# Substitutions in a minibinder against a GIY-YIG nuclease family protein

The target is a GIY-YIG nuclease family protein from Gemmatimonadota.

Target sequence: MNKRELVRAYKESARPMGIFRVHNTANGRSLVGRSVDLPSILNRMRTQLKFGGHPNRELQREWNALGPDVFAFEVLDTLTPPDDSPGYDPADDLRTLEAMWMERLEPFDERGYHKRPASP

Starting binder: SRLRELRRQFDAQLERAERRLAELLGPAAAAGSAEASERMRRYRRKLEQIFGRPMKREEEREQ

Predicted starting complex, target first:
Amino acid sequence: MNKRELVRAYKESARPMGIFRVHNTANGRSLVGRSVDLPSILNRMRTQLKFGGHPNRELQREWNALGPDVFAFEVLDTLTPPDDSPGYDPADDLRTLEAMWMERLEPFDERGYHKRPASP
Amino acid sequence: SRLRELRRQFDAQLERAERRLAELLGPAAAAGSAEASERMRRYRRKLEQIFGRPMKREEEREQ
Repeated sequence: MNKRELVRAYKESARPMGIFRVHNTANGRSLVGRSVDLPSILNRMRTQLKFGGHPNRELQREWNALGPDVFAFEVLDTLTPPDDSPGYDPADDLRTLEAMWMERLEPFDERGYHKRPASP
Repeated sequence: SRLRELRRQFDAQLERAERRLAELLGPAAAAGSAEASERMRRYRRKLEQIFGRPMKREEEREQ
């Protein structure tokens, strides 16, 4: 990451980051994710689904079949950087927080759009 | 009963989440880092929020 990217990342660290959900209210299925920029990821997902380009194929299929009105785009949780933390990297905290929400929601199979990890 | 089964399922979810948290943060907390201890407390508070429970014990002590 060059210096311009580092300055940009610092400024963007003041934006809401955390855990989001795309919730199919017709069947209760969820897609859960983490982001350093919650407004940006939610807008990207809306655009991807609207134009047929979302990388989760099953979510895209259900969006096309059911229409947009049954889907809710939600912020589940926000991550606030600790005070006095120059150079704070939120990656581990976001992964930890996402893991807690995955345990709460269990968004696999009939509960969501995530696949259980295959055992290597 | 159905209510008892739902309570058991909820408790199991919470227990798995607590174990996961301890696995992610526990070794650093065992090393005695003040940062790791504060992270553990912060995430325990978050876990209570995620599972829909307020932090009544801390608030009751201060009340």

Every structure here, and every rise, fall or tie in binding, is computed rather than measured.

1. Following A17G/I50L, the target is predicted to be bound far more weakly than by the reference, the best design so far (here the starting binder). The mutant cannot be placed reliably. In the reference, binder Ala17 in helix 1 touches target Glu103, and Ile50 in helix 2 rests against target Trp101 and Arg104. Glycine may loosen the helix and leucine may fit differently, but their effects cannot be separated.

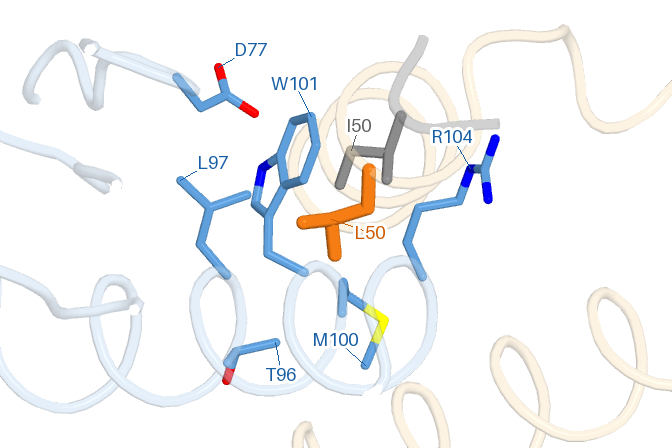
I50L overlaid on the reference pose near target Trp101 and Arg104, with the old side chain gray, the new one orange and target residues blue. Each close-up shows one of several predicted models, with close polar atoms joined by dashes; the text follows the consensus of the predictions, so the two can differ.

2. For Q13E, the computed outcome is negative for binding. Binder Gln13, in helix 1, hydrogen-bonds to the backbone of target Glu103 and Arg104 and touches Glu106, whereas Glu13 holds no lasting contact. Glutamate cannot donate hydrogen bonds as the amide does, and it brings negative charge to an acidic patch, which probably explains the loss.

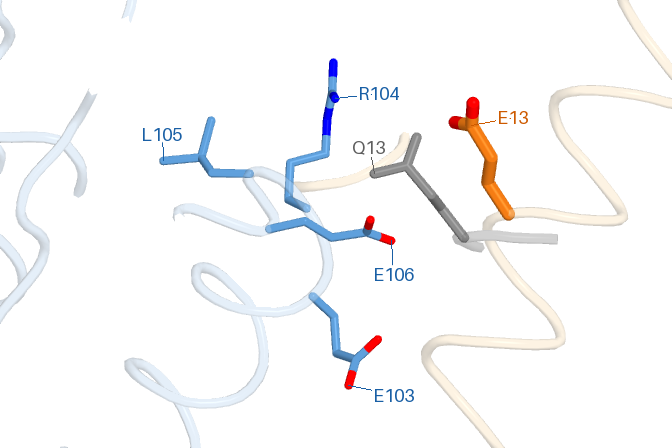
Q13E with target Glu103, Arg104, Leu105 and Glu106.

3. The R20I/I50Q change is predicted to hurt binding severely, and no dependable complex emerges. Binder Arg20, in helix 1, lies against target Met100 in the reference. The mutant shortens that side chain and puts a polar amide in Ile50's largely nonpolar site. Either could be responsible.

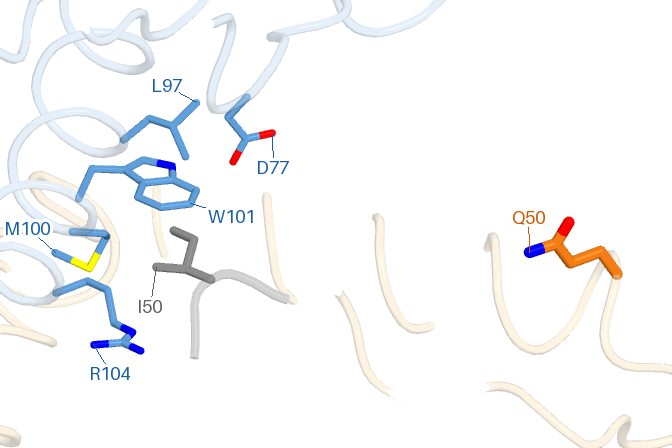
I50Q overlaid on the reference pose near target Met100, Trp101 and Arg104.

4. I50M is judged a loss in predicted binding. Binder Met50 keeps isoleucine's contacts with target Trp101 and Arg104 and adds Met100, while binder Arg20 leaves that methionine and Gln13 stops resting against target Glu106. A flexible chain may fill this site less snugly than a branched one, even though it reaches further.

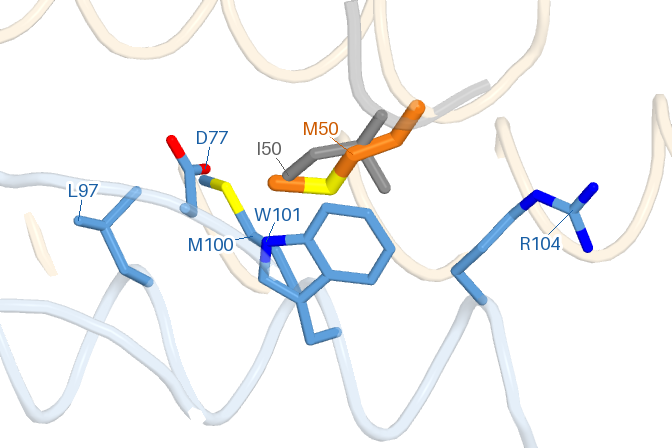
I50M with target Met100, Trp101 and Arg104.

5. With Y43Q/F51Q, the binder likely ranks far below the reference, and its placement is uncertain. Both positions are in helix 2. Binder Tyr43 hydrogen-bonds to target Asp93 and covers Thr96 and Leu97, while Phe51 leans on target Arg104. Glutamine lacks a ring's broad face, so lost packing at either site is a plausible cause.

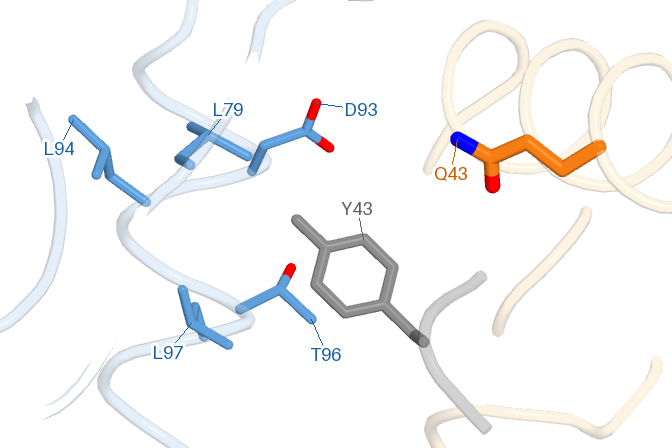
Y43Q overlaid on the reference pose near target Asp93, Thr96 and Leu97.

6. Carrying K46N, the binder is expected to bind far worse than the reference, and the model settles on no clear arrangement. Binder Lys46, in helix 2, runs along target Leu97, forms a salt bridge with Asp77 and hydrogen-bonds to the Thr78 backbone. Short, neutral asparagine probably supplies neither the reach nor the charge.

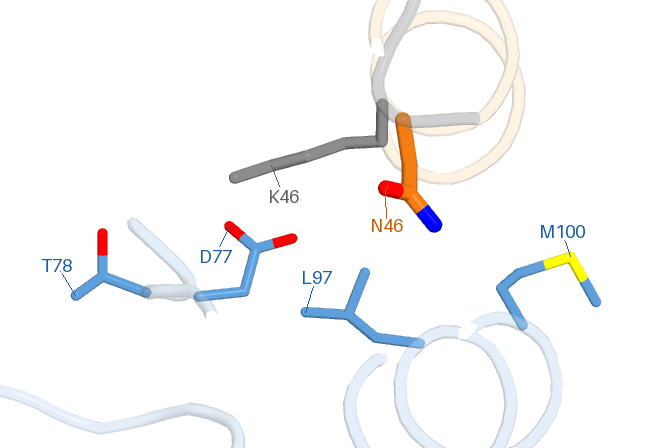
K46N overlaid on the reference pose near target Asp77, Thr78 and Leu97.

7. Following R16W/I50A, predicted binding is much weaker, with no trustworthy docking. Binder Arg16, in helix 1, pairs with target Glu103 and Glu106, salt bridges that tryptophan cannot make. Alanine also removes most of the side chain that meets target Trp101. Both could contribute.

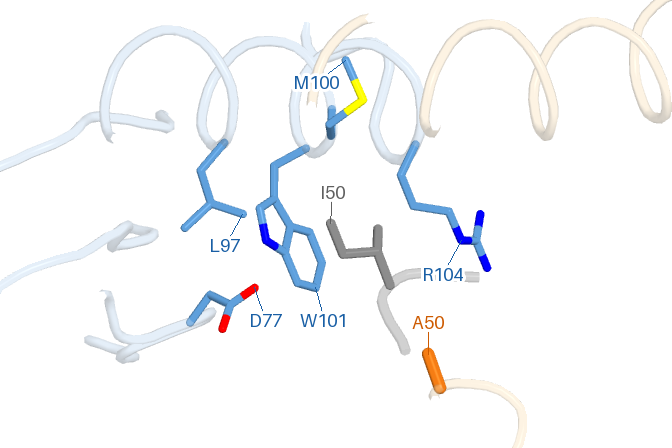
I50A overlaid on the reference pose near target Met100, Trp101 and Arg104.

8. For F10I/L24F, the computed outcome is positive, and this mutant becomes the reference. In helix 1, binder Ile10 settles against target Arg104, which Phe10 only grazed, while Phe24 makes less contact with target Thr96 than Leu24 did. Binder Gln13 gains a hydrogen bond to target Glu106, though Arg20 and Leu21 leave target Met100. A closer fit around Arg104 may explain the gain, but neither substitution is tested alone.

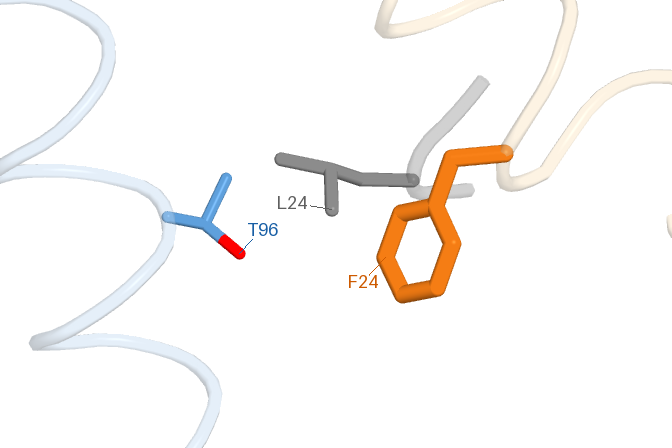
L24F with target Thr96.

9. The R42K/Y43F change is predicted to hurt binding badly, leaving the complex ill-defined. Binder Arg42 and Tyr43, neighbors in helix 2, both engage target Asp93, by a salt bridge and a hydrogen bond respectively. Lysine keeps the charge but changes its geometry, and phenylalanine keeps the ring but drops the hydroxyl. The pair suggests that Asp93 needs precisely placed partners.

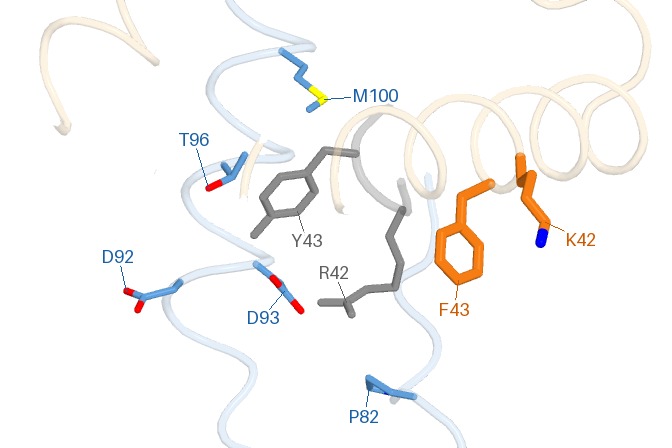
R42K and Y43F overlaid on the reference pose near target Asp92, Asp93, Thr96 and Met100.

10. F51W comes out as a large predicted loss. Binder Phe51 lies against target Glu103 and Arg104, but Trp51 keeps only Arg104, and the binder shifts. Its Ile10 leaves Arg104, and its Gln13 loses the hydrogen bonds to the target backbone. The larger ring seems to push helix 1 out of position.

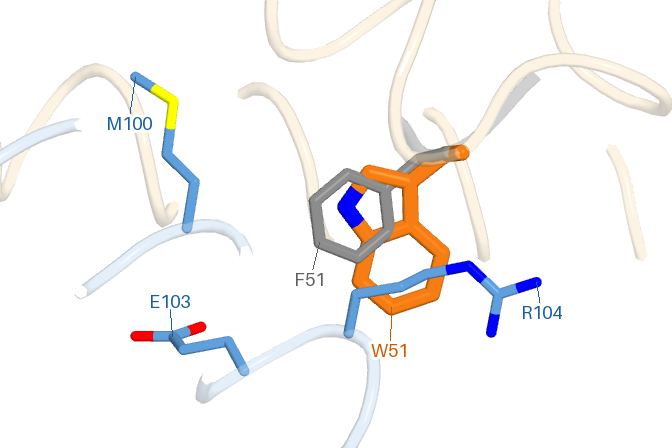
F51W with target Met100, Glu103 and Arg104.

11. With I50W, the binder likely ranks far below the reference, and no convincing bound structure is found. Binder Ile50 now sits among target Met100, Trp101 and Arg104. Tryptophan is probably too bulky here. Together with the methionine result, this suggests that shape matters as well as hydrophobicity.

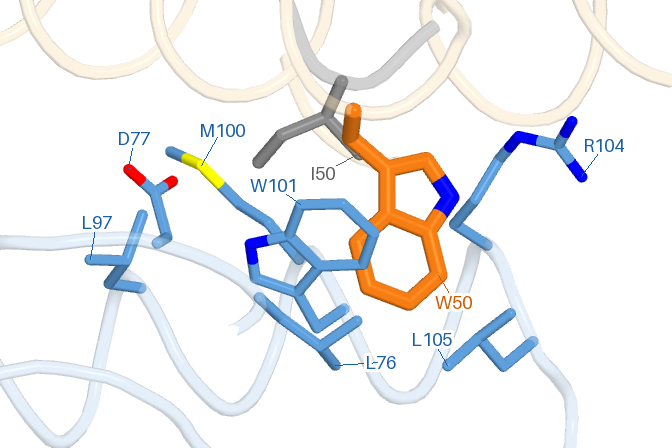
I50W overlaid on the reference pose near target Met100, Trp101, Arg104 and Leu105.

12. Carrying Q13N, the binder is predicted to bind far worse, and its position is unresolved. Asparagine keeps the amide that binder Gln13 offers to target Glu106 and the backbone of Glu103 and Arg104, but it is one carbon shorter. Given the glutamate result, this site appears to need both the amide and the length.

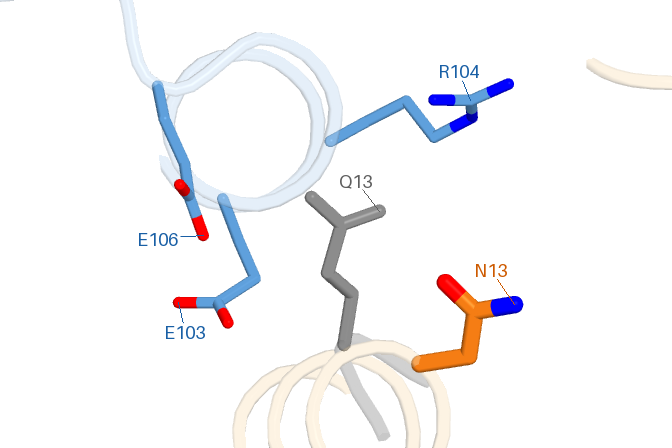
Q13N overlaid on the reference pose near target Glu103, Arg104 and Glu106.

13. Following F24K, the target is predicted to be bound better, and the substitution is carried forward. Binder Phe24 only brushed target Thr96, whereas Lys24 lies along it and forms a salt bridge with Asp92. Binder Arg39, in helix 2, also gains a bridge to Asp92. A long, positive side chain seems to suit this acidic edge better than a ring.

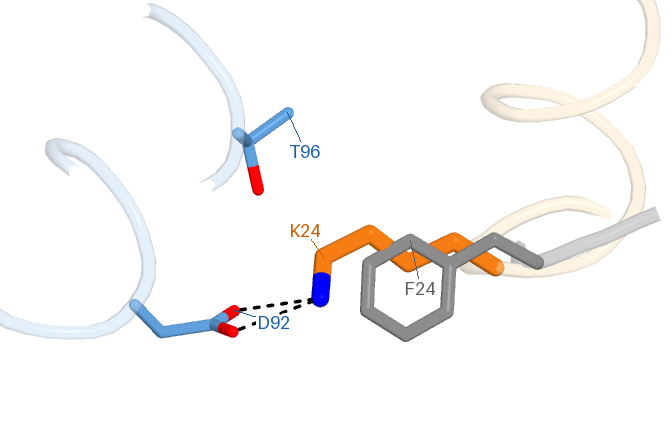
F24K with target Asp92 and Thr96.

14. For K24S/R39E, the computed outcome is strongly negative, with no reliable model of the complex. Serine cannot replace binder Lys24's bridge to target Asp92. Glutamate reverses the charge of binder Arg39, which pairs with target Asp92 and Asp93. Lost attraction and new repulsion probably combine, in unknown shares.

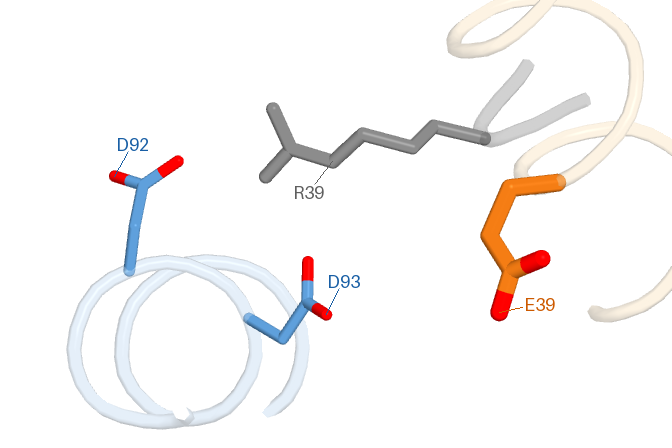
R39E overlaid on the reference pose near target Asp92 and Asp93.

15. The I50M change, now made in the newer reference, is predicted to hurt binding greatly. Binder Met50 keeps target Met100, Trp101 and Arg104 as neighbors and adds a backbone hydrogen bond to Arg104. However, binder Lys46 loses its bond to the target's Thr78 backbone, and Gln13 stops resting against Arg104. Methionine again seems to unsettle contacts elsewhere, though these changes hardly explain so large a drop.

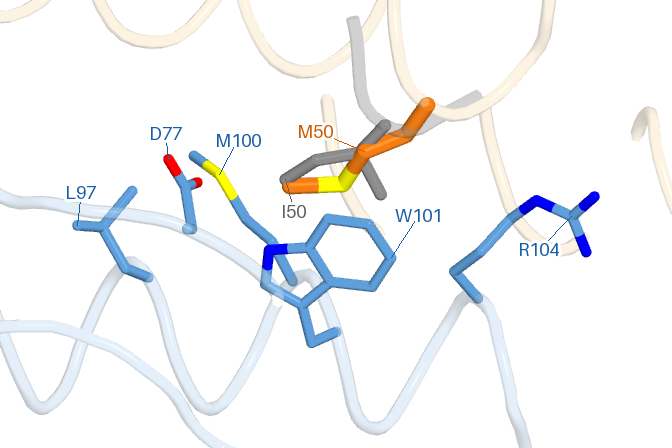
I50M with target Leu97, Met100, Trp101 and Arg104.

16. R39Q/Y43I is judged a large loss in predicted binding, and the binder cannot be located with confidence. Glutamine lacks the charge binder Arg39 offers to target Asp92 and Asp93. Isoleucine lacks both Tyr43's hydroxyl for target Asp93 and its ring for Thr96 and Met100. Every replacement of either residue has come with another substitution, so their individual importance remains an inference.

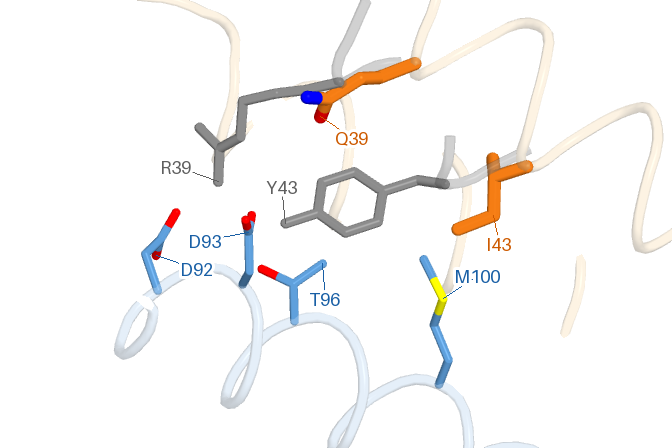
R39Q and Y43I overlaid on the reference pose near target Asp92, Asp93, Thr96 and Met100.

17. With A17V/R57G, the binder likely ranks above the reference, and both substitutions are kept. Binder Val17 presses against target Glu103, which Ala17 by now scarcely reached. Loop position 57 makes no lasting target contact as either residue, but nearby binder Met55 now meets target Trp101 and Leu105, and Leu21 returns to target Met100. Valine may fill a gap and glycine may free the loop, so the credit cannot be assigned.

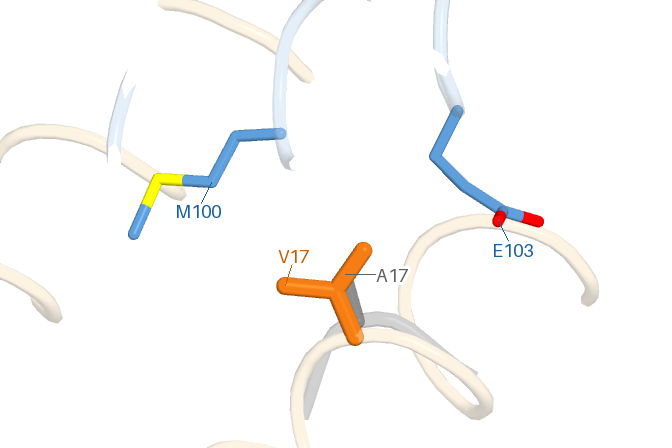
A17V with target Met100 and Glu103.

18. Carrying E35D/L47A, the binder is expected to bind about as well as the reference, which stays unchanged. In helix 2, binder position 35 has no persistent target contact before or after. Ala47 gives up most of Leu47's contact with target Met100, while binder Val17 now reaches that methionine and may compensate.

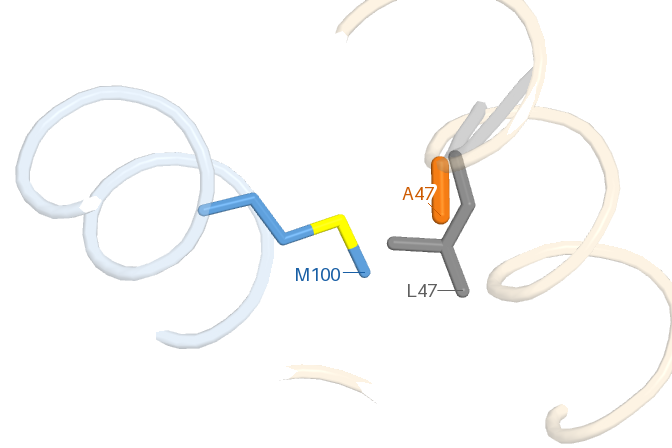
L47A with target Met100.

The best design overall is mutant 17, which differs from the start by F10I/A17V/L24K/R57G. It is predicted to bind far better than the starting binder, and its interface is modelled with confidence.

Final binder: SRLRELRRQIDAQLERVERRLAEKLGPAAAAGSAEASERMRRYRRKLEQIFGRPMKGEEEREQ

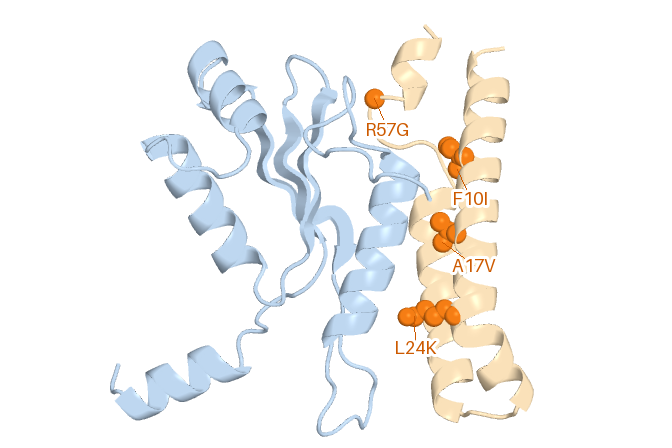
The whole final complex, with the target pale blue, the binder pale orange and the side chains that differ from the start as orange spheres.

Against this target, the predictions favor a closely fitted nonpolar center flanked by positive charges. At the center, target Met100, Trp101 and Arg104 are best met by isoleucine at binder position 50 and phenylalanine at 51. Binder Ile10, Val17, Leu21 and Met55 extend this packing in the best design, though none is tested alone, and position 47 appears to tolerate a smaller residue.

Around that center, the predictions favor long, positive binder side chains: Lys46 for target Asp77, Lys24 for Asp92 and, on evidence from paired substitutions, Arg39 and Arg42 for the Asp92–Asp93 patch and Arg16 for Glu103 and Glu106. They also favor precise hydrogen-bond donors, namely binder Gln13 for the backbone of target Glu103 and Arg104 and probably binder Tyr43 for target Asp93. They disfavor tryptophan at binder position 50 or 51, methionine at 50, shorter side chains at 13 or 46, and negative charge facing the target's acidic patches.